# Side-chain substitutions in a minibinder against a bacterial cysteine-rich CWC protein

The starting design was a helical minibinder of 71 residues, modelled with its first and third helices lying against the target, a bacterial cysteine-rich CWC protein.

Target sequence: MGMISRVWCGECGYSEHFRSGIGMRHGSLDRCISEFPYWERQKLESLREEKALSDYHFSFVLAQCQTCLNLMDKPFIEFQFQNGSREHSGMCCTYCESESVRLIHEDRLDAARCPYCKEKSLEQQLEGMWD

Starting design: DDDEDEILLMIAYYYLKYLVSSYMKTKDRKELLEGLEILIEFVKERAKYNDEFKKFYKQLIFVYQFFKRRN

A model of the two together, with the target as the first chain:
Amino acid sequence: MGMISRVWCGECGYSEHFRSGIGMRHGSLDRCISEFPYWERQKLESLREEKALSDYHFSFVLAQCQTCLNLMDKPFIEFQFQNGSREHSGMCCTYCESESVRLIHEDRLDAARCPYCKEKSLEQQLEGMWD
Amino acid sequence: DDDEDEILLMIAYYYLKYLVSSYMKTKDRKELLEGLEILIEFVKERAKYNDEFKKFYKQLIFVYQFFKRRN
């Protein structure tokens, strides 16, 4: 079960909804990988084949591109390998393809800027759940 | 047995939905986190040997961290 949050700007008309968490369909690594764009799926499959996997953690996360300031919910995987190393999925903006994308934790929305007016004015509310 | 585990998983899932829905009405973060911690302990042991409980446990941990990070 995941969460649906509304994020809006207190100063302008920006308002969007974002998914976070893990859905009922994300019960296997293959299904988790299927949430990623084609080029990232191939990279993730390579990592999986090259190293012995110990565990993985998947979720949708809120992210902000540092180049275009768009907010997005992104699929995110962290792999844990038997040799103790960790790797994670890429952080590429779905709008402008910049690699300068940051995770935005819900307790740190105050550090993010509105995509439209660029003010530190974003607010949030939990509005629902998803399966 | 398999029937018992299926019933217990269904109860755990509805209890999770109940906890979050109650929080949306009351905003009682402490009560929510306490309920989630009880549910985590219940699910954790079964997740060691039951794949459906392991899947649910991952979701449950995400929900717990989601609310733990909220002020």
């Amino acid at each position: 079960m995941g969460m649906i949050s509304r994020v809006w700007c207190g100063e302008c008309g920006y308002s969007e909804h974002f998914r976070s968490g893990i859905g009922m369909r994300h019960g296997s690594l293959d299904r988790c990988i299927s949430e990623f764009p084609y080029w990232e799926r191939q990279k993730l499959e390579s990592l999986r084949e090259e190293k012995a996997l110990s565990d993985y953690h998947f979720s949708f996360v809120l992210a902000q591109c540092q180049t275009c300031l768009n907010l997005m919910d992104k699929p995110f995987i962290e792999f844990q390998f038997q040799n103790g190393s960790r790797e994670h999925s890429g952080m590429c903006c779905t709008y402008c393809e910049s690699e300068s994308v940051r995770l935005i934790h819900e307790d740190r929305l105050d550090a993010a800027r509105c995509p439209y007016c660029k003010e530190k004015s974003l607010e949030q509310q939990l509005e629902g759940m998803w399966d | 047995d398999d029937d018992e585990d299926e019933i217990l998983l269904m109860i755990a899932y509805y209890y999770l939905k109940y906890l979050v829905s109650s929080y949306m009405k009351t905003k009682d973060r402490k009560e929510l986190l306490e309920g989630l911690e009880i549910l985590i302990e219940f699910v954790k042991e079964r997740a060691k040997y039951n794949d459906e409980f392991k899947k649910f446990y991952k979701q449950l941990i995400f929900v717990y961290q989601f609310f733990k990070r909220r002020n």

On helix 1, Y13, L16, V20 and M24 met the target's M1, M3, M24, L126, M129 and D131. Helix 3 ran from K55, beside the target's G21–G27 loop, to F66 and F67, which lay over the target's M3. All structures and effects on binding described here were computed with a model, and none was measured. Each round was compared with the template, meaning the best design up to that point.

## Helix 3 and its neighbours on helix 1

Round 1 introduced K58E on helix 3, which was predicted to impair binding. The lysine had formed a salt bridge with the target's D55 and a hydrogen bond to the backbone of its Y56. The variant could not be placed reliably, perhaps because glutamate would repel the aspartate. The starting design remained the template.

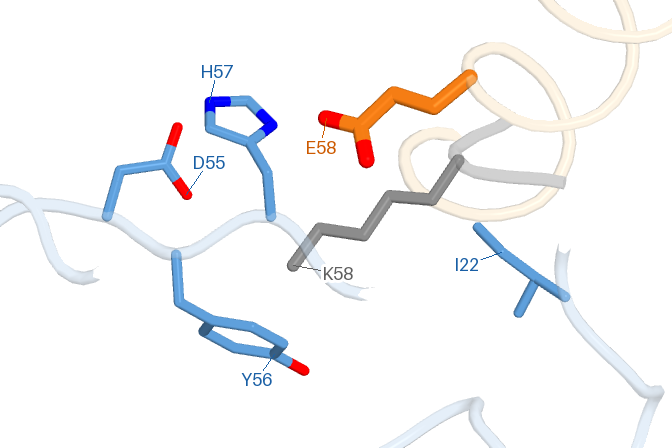
K58E beside the target's D55 and Y56, with the old side chain in gray, the new one in orange and target residues in blue. The close-ups each come from a single predicted structure, whose polar contacts are dashed; the text follows the consensus of the predictions, so the two can differ.

With M24I+K58L in round 2, the modelled interface deteriorated. The binder's M24, on helix 1, had rested against the target's L126, while leucine at 58 could supply neither charge nor a side-chain hydrogen bond. No dependable arrangement emerged, and either substitution could have been responsible.

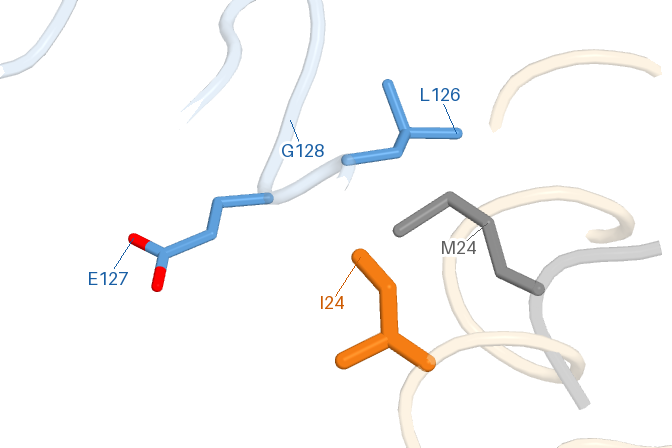
The binder's M24I substitution near the target's L126, E127 and G128.

F62H, in round 3, was predicted to be harmless but brought no gain and was not kept. Midway along helix 3, phenylalanine had covered the target's S20, G21 and S59, whereas histidine touched G21 and I22. The binder's K58 also lost its backbone hydrogen bond. This small, partly polar patch apparently accepted either ring.

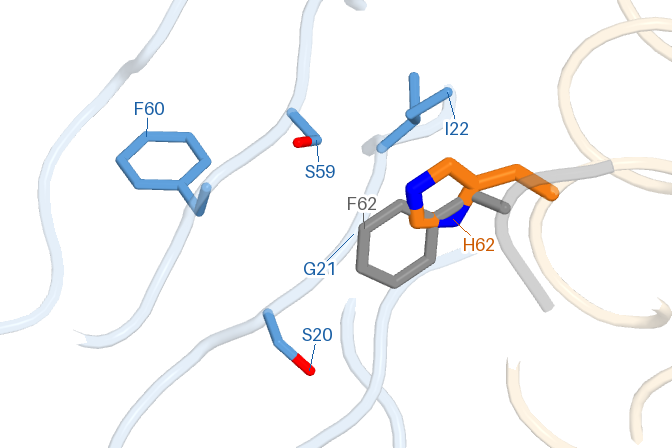
F62H among the target's S20, G21, I22 and S59.

Round 4 tested F67I, near the end of helix 3, and binding was predicted to suffer. Phenylalanine had lain across the target's M3 and L126. The isoleucine variant had no convincing placement, suggesting that a shorter, branched side chain could not span these hydrophobic residues.

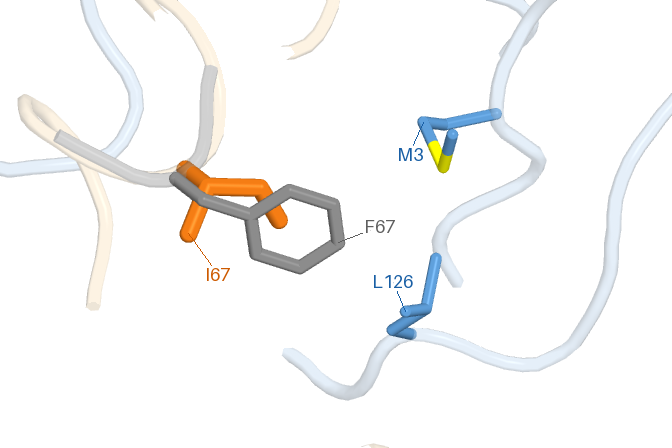
F67I overlaid on the template's pose, with the target's M3 and L126.

The helix 3 pair K55Y+Q59I left predicted binding about the same in round 5, so the template stood. Where K55 had touched only the target's G27, tyrosine spread along that loop and hydrogen-bonded to the backbone of G23 and H26. Isoleucine at 59 contacted the target's M1, I22 and M24 but gave up glutamine's hydrogen bonds to the backbone of M1 and G23. Gains and losses may have cancelled.

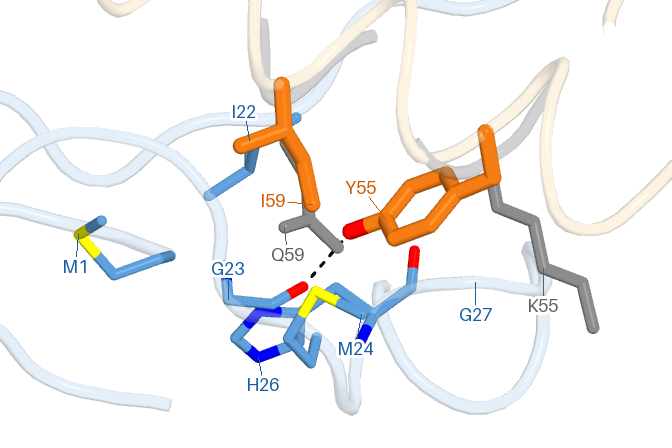
K55Y+Q59I along the target's M1, I22, G23, M24, H26 and G27.

In round 6, K58R was predicted to be harmful. Arginine preserved the positive charge, yet the model no longer settled on a trustworthy complex. Lysine's bonds to the target's D55 and Y56 may therefore have depended on its length and compact tip as well as its charge.

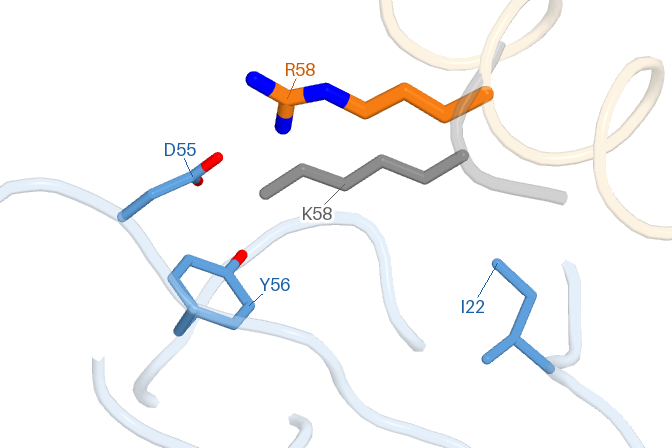
K58R near the target's I22, D55 and Y56.

The modelled interface was essentially unchanged by L16I on helix 1 in round 7. Isoleucine touched the target's M1 as leucine had, and the binder's K17 picked up M1 and M129 while its V20 lost M1. Either aliphatic shape seemed to suit the flexible methionine, and L16 was retained.

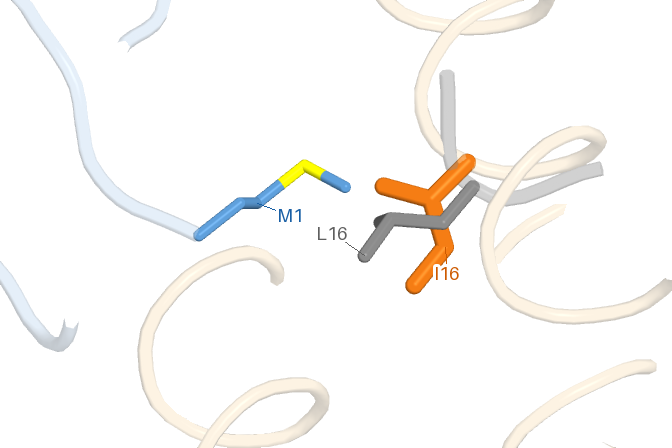
L16I next to the target's M1.

K58G followed in round 8 and was predicted to impair binding. Glycine removed the side chain that had reached the target's D55 and Y56, and it also tends to destabilise helices. The binder's position became uncertain, as with the other replacements of this lysine.

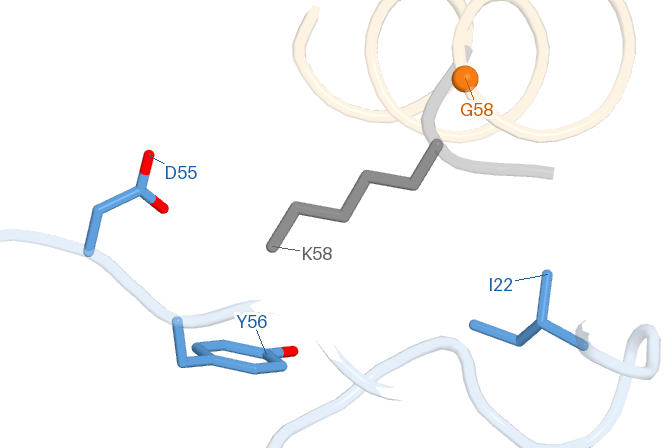
K58G with the target's I22, D55 and Y56.

The modelled interface deteriorated with F67L in round 9. Leucine is hydrophobic and favours helices, but it gave no more credible a complex than isoleucine had. The target's M3 and L126 probably needed the reach and flat face of the phenylalanine ring.

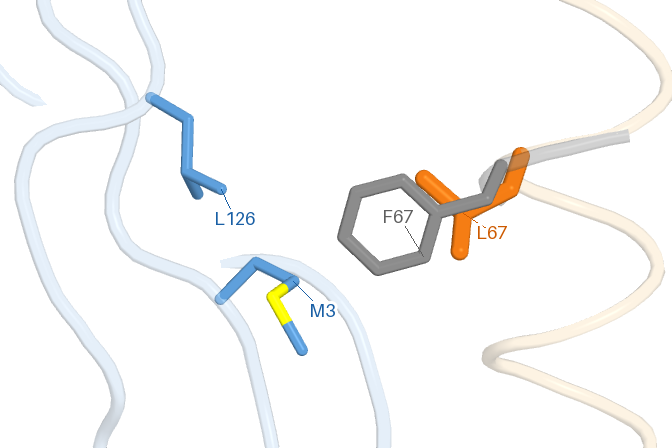
F67L superimposed on the template's pose, beside the target's M3 and L126.

Round 10 combined Q59L+R69K on helix 3, a pair predicted to be harmful. Leucine could not reproduce glutamine's hydrogen bonds to the target backbone, and lysine replaced an arginine that had leaned on the target's D107. The variant was not docked with confidence, and the two effects could not be separated.

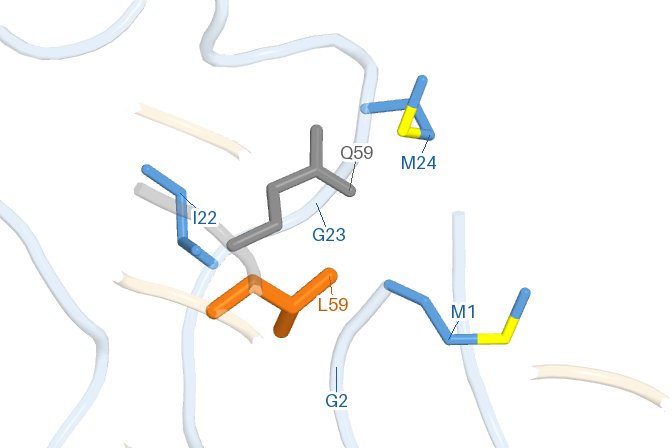
Q59L beside the target's M1, I22, G23 and M24.

F66A was predicted to impair binding in round 11. This helix 3 phenylalanine had contacted the target's M3 and E106. Alanine presumably left much of that surface uncovered, and no reliable binding mode was found.

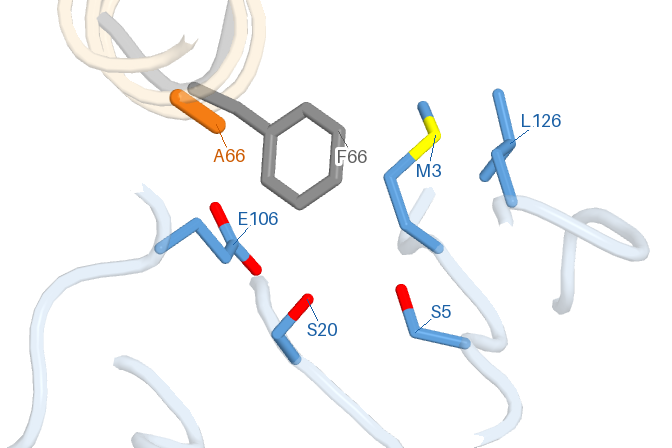
F66A laid onto the template's pose, with the target's M3, S20, E106 and L126.

## The target's G21–G27 loop and the helix 1 contacts

In round 12, K55H+F62H was predicted to improve binding greatly, and it became the template. Whereas K55 had merely rested on the target's G27, H55 hydrogen-bonded to the backbone of G23, M24 and H26 and lay against M24, H26 and G27. H62 exchanged the target's S20 for I22, keeping G21 and S59.

A compact ring with polar nitrogens is well suited to exposed loop backbone. Since F62H alone had made little difference, H55 was the likelier source of the gain, but it was never tested alone and the histidines may have acted together.

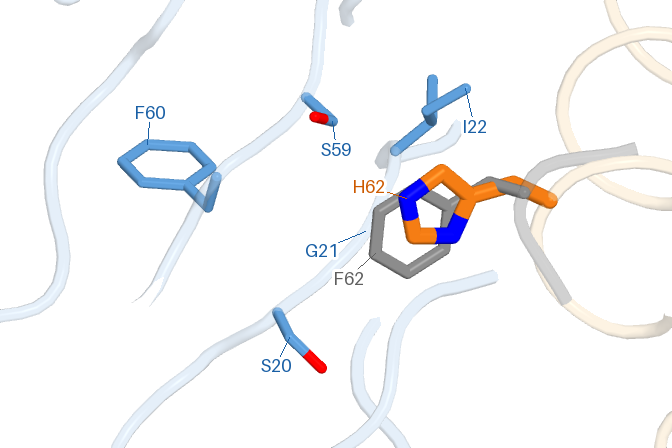
F62H, one of this round's substitutions, near the target's S20, G21, I22 and S59.

S21L on helix 1 had no appreciable effect on predicted binding in round 13. Serine had only grazed the target's M129, and leucine made fuller contact with it. The added hydrophobic contact, perhaps too peripheral to matter, was not carried forward.

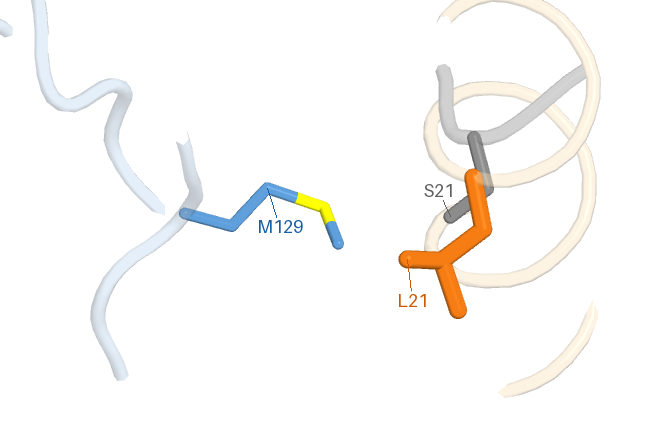
The binder's S21L substitution beside the target's M129.

Round 14 paired Y13F+L16I on helix 1, and the modelled interface held about level. Phenylalanine kept tyrosine's contacts with the target's M1 and M24 but lacked the hydroxyl that had bonded to D131, while I16 still touched M1. That hydrogen bond thus appeared dispensable. The template was left as it was.

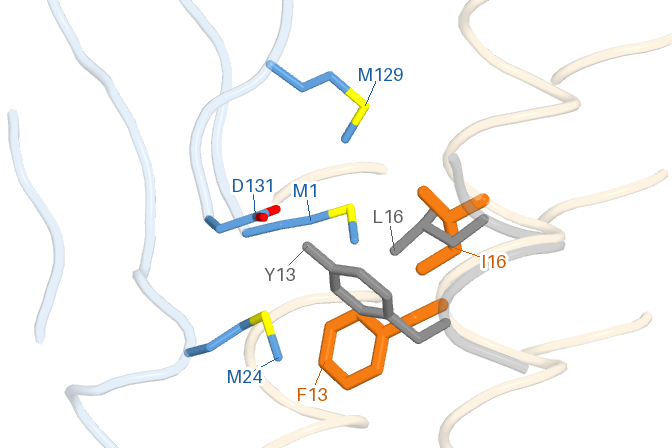
Y13F+L16I with the target's M1, M24, M129 and D131.

## The methionine-rich surface and the body of the binder

Y13W+F66H, in round 15, was predicted to impair binding severely. Tryptophan put a bulkier ring where tyrosine had met the target's M1 and M24, and histidine put a smaller, more polar one where phenylalanine had covered M3. The model found no dependable placement, and the harm could not be assigned to either substitution.

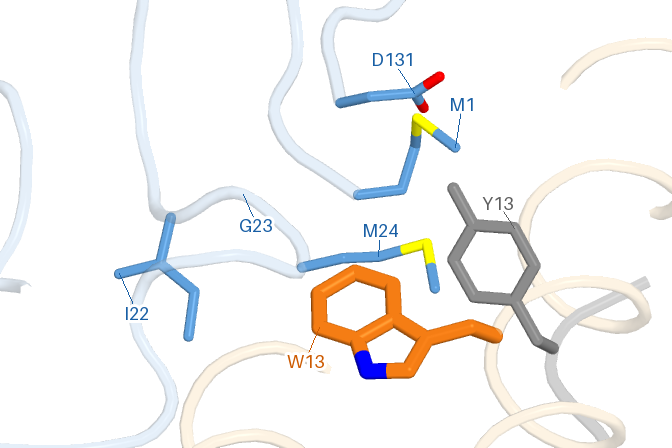
Y13W near the target's M1, I22, G23, M24 and D131.

The modelled interface deteriorated sharply with F66I in round 16. The ring's contacts with the target's M3 and E106 gave way to an uncertain pose. Hydrophobicity alone seemed insufficient here, possibly because isoleucine is shorter and branches close to the helix backbone.

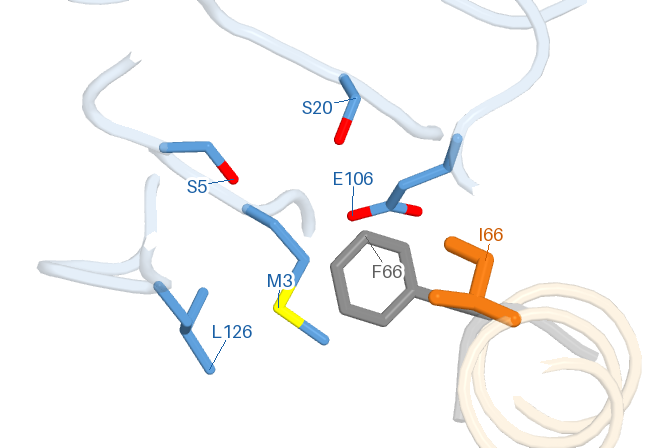
F66I among the target's M3, S5, S20, E106 and L126.

Round 17 tried Q59M, which was predicted to be harmful. Methionine touched the target's M1, I22 and M24 but lost glutamine's hydrogen bond to the M1 backbone. The binder's K17 also lost a salt bridge with the target's D131, although its K54 gained one with D55. Nonpolar contact apparently did not make up for the amide, consistent with the lack of gain in the pairs containing Q59I and Q59L.

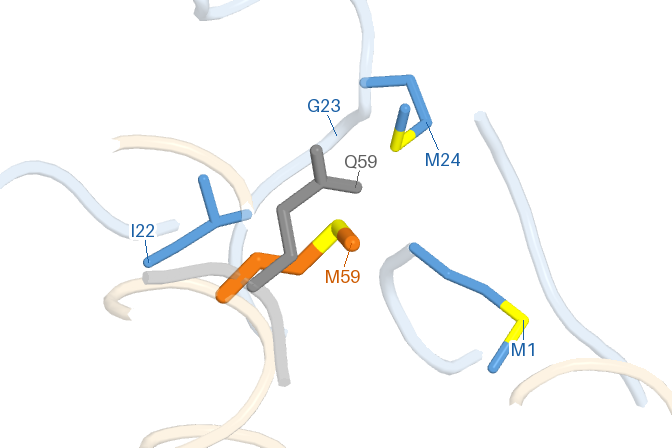
Q59M with the target's M1, I22, G23 and M24.

V43A on helix 2 was predicted to be helpful in round 18, and the variant became the template. Neither valine nor alanine made steady contact with the target. On helix 1, L16 moved from the target's M1 to M129, K17 gained M1 and M24 gained E127, while V20 lost M1 and Y13 lost its bond to D131. These shifts did not clearly explain the gain, though alanine may have altered how the helices fitted together.

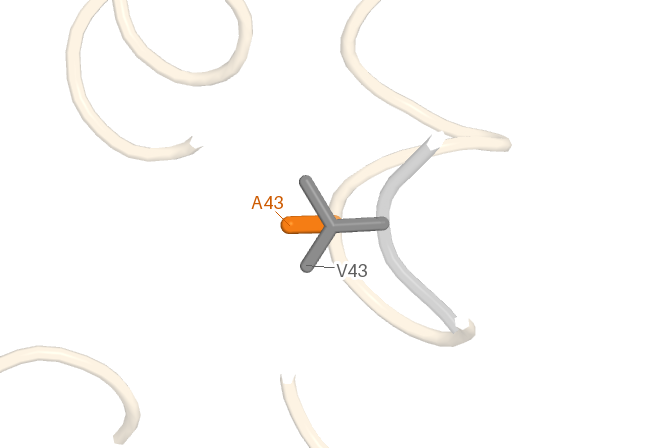
V43A, with no target residue close enough to be drawn.

In round 19, F66K was predicted to impair binding and was not kept. Lysine formed a hydrogen bond with the target's S20 and a salt bridge with E106, which the binder's R70 also engaged. However, phenylalanine's contacts with the target's M3 and L126 disappeared. As with the other replacements at 66, losing the large nonpolar ring seemed costly, even with new polar bonds.

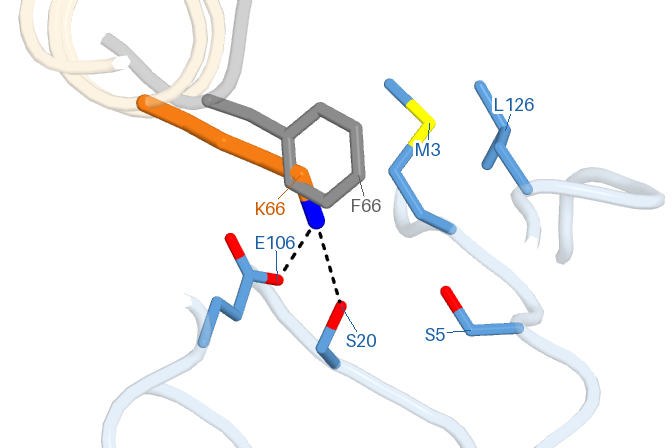
F66K beside the target's M3, S20, E106 and L126.

## What the target wants from a binder

The best design carried V43A+K55H+F62H. It was predicted to bind far better than the starting design, with a confidently modelled interface.

Final design: DDDEDEILLMIAYYYLKYLVSSYMKTKDRKELLEGLEILIEFAKERAKYNDEFKHFYKQLIHVYQFFKRRN

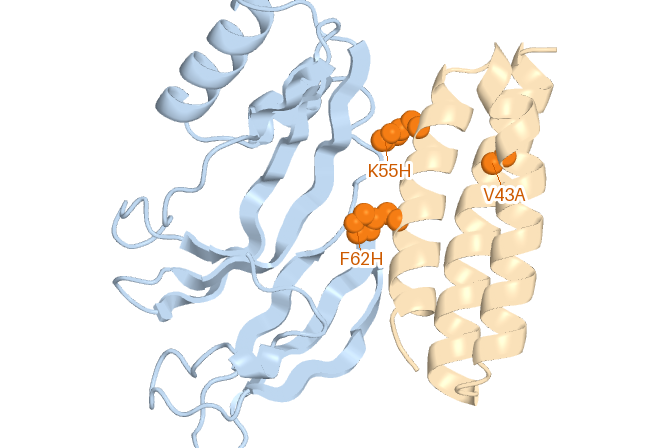
The final complex, with the target in pale blue, the binder in pale orange and side chains that differ from the start as orange spheres.

The predictions favoured phenylalanine at binder positions 66 and 67, covering the target's M3 and L126, with V63 alongside on M3. Along the target's G21–G27 loop they favoured histidines at 55 and 62 as a pair, with H55 bonding to the loop backbone. Q59 was best left in place to hydrogen-bond to the backbone of the target's M1. Lysine was preferred at 58, although its salt bridge with the target's D55 was not among the final design's contacts, where the salt bridges joined the binder's K17 and R69 to D131 and E106, respectively.

On helix 1, Y13, L16, V20 and M24 supplied largely hydrophobic contact with the target's M1, M24 and L126–M129 strand. Conservative substitutions at 13 and 16 were tolerated, and a larger side chain at 21 brought no predicted benefit. Away from the interface, alanine was favoured over valine at 43.

The predictions argued against aliphatic or charged replacements for F66, aliphatic ones for F67, any tested replacement for K58, and exchanging Q59's amide for nonpolar bulk. Overall, they favoured aromatic rings over the target's M3 and L126 and hydrogen-bonding side chains along its exposed backbone.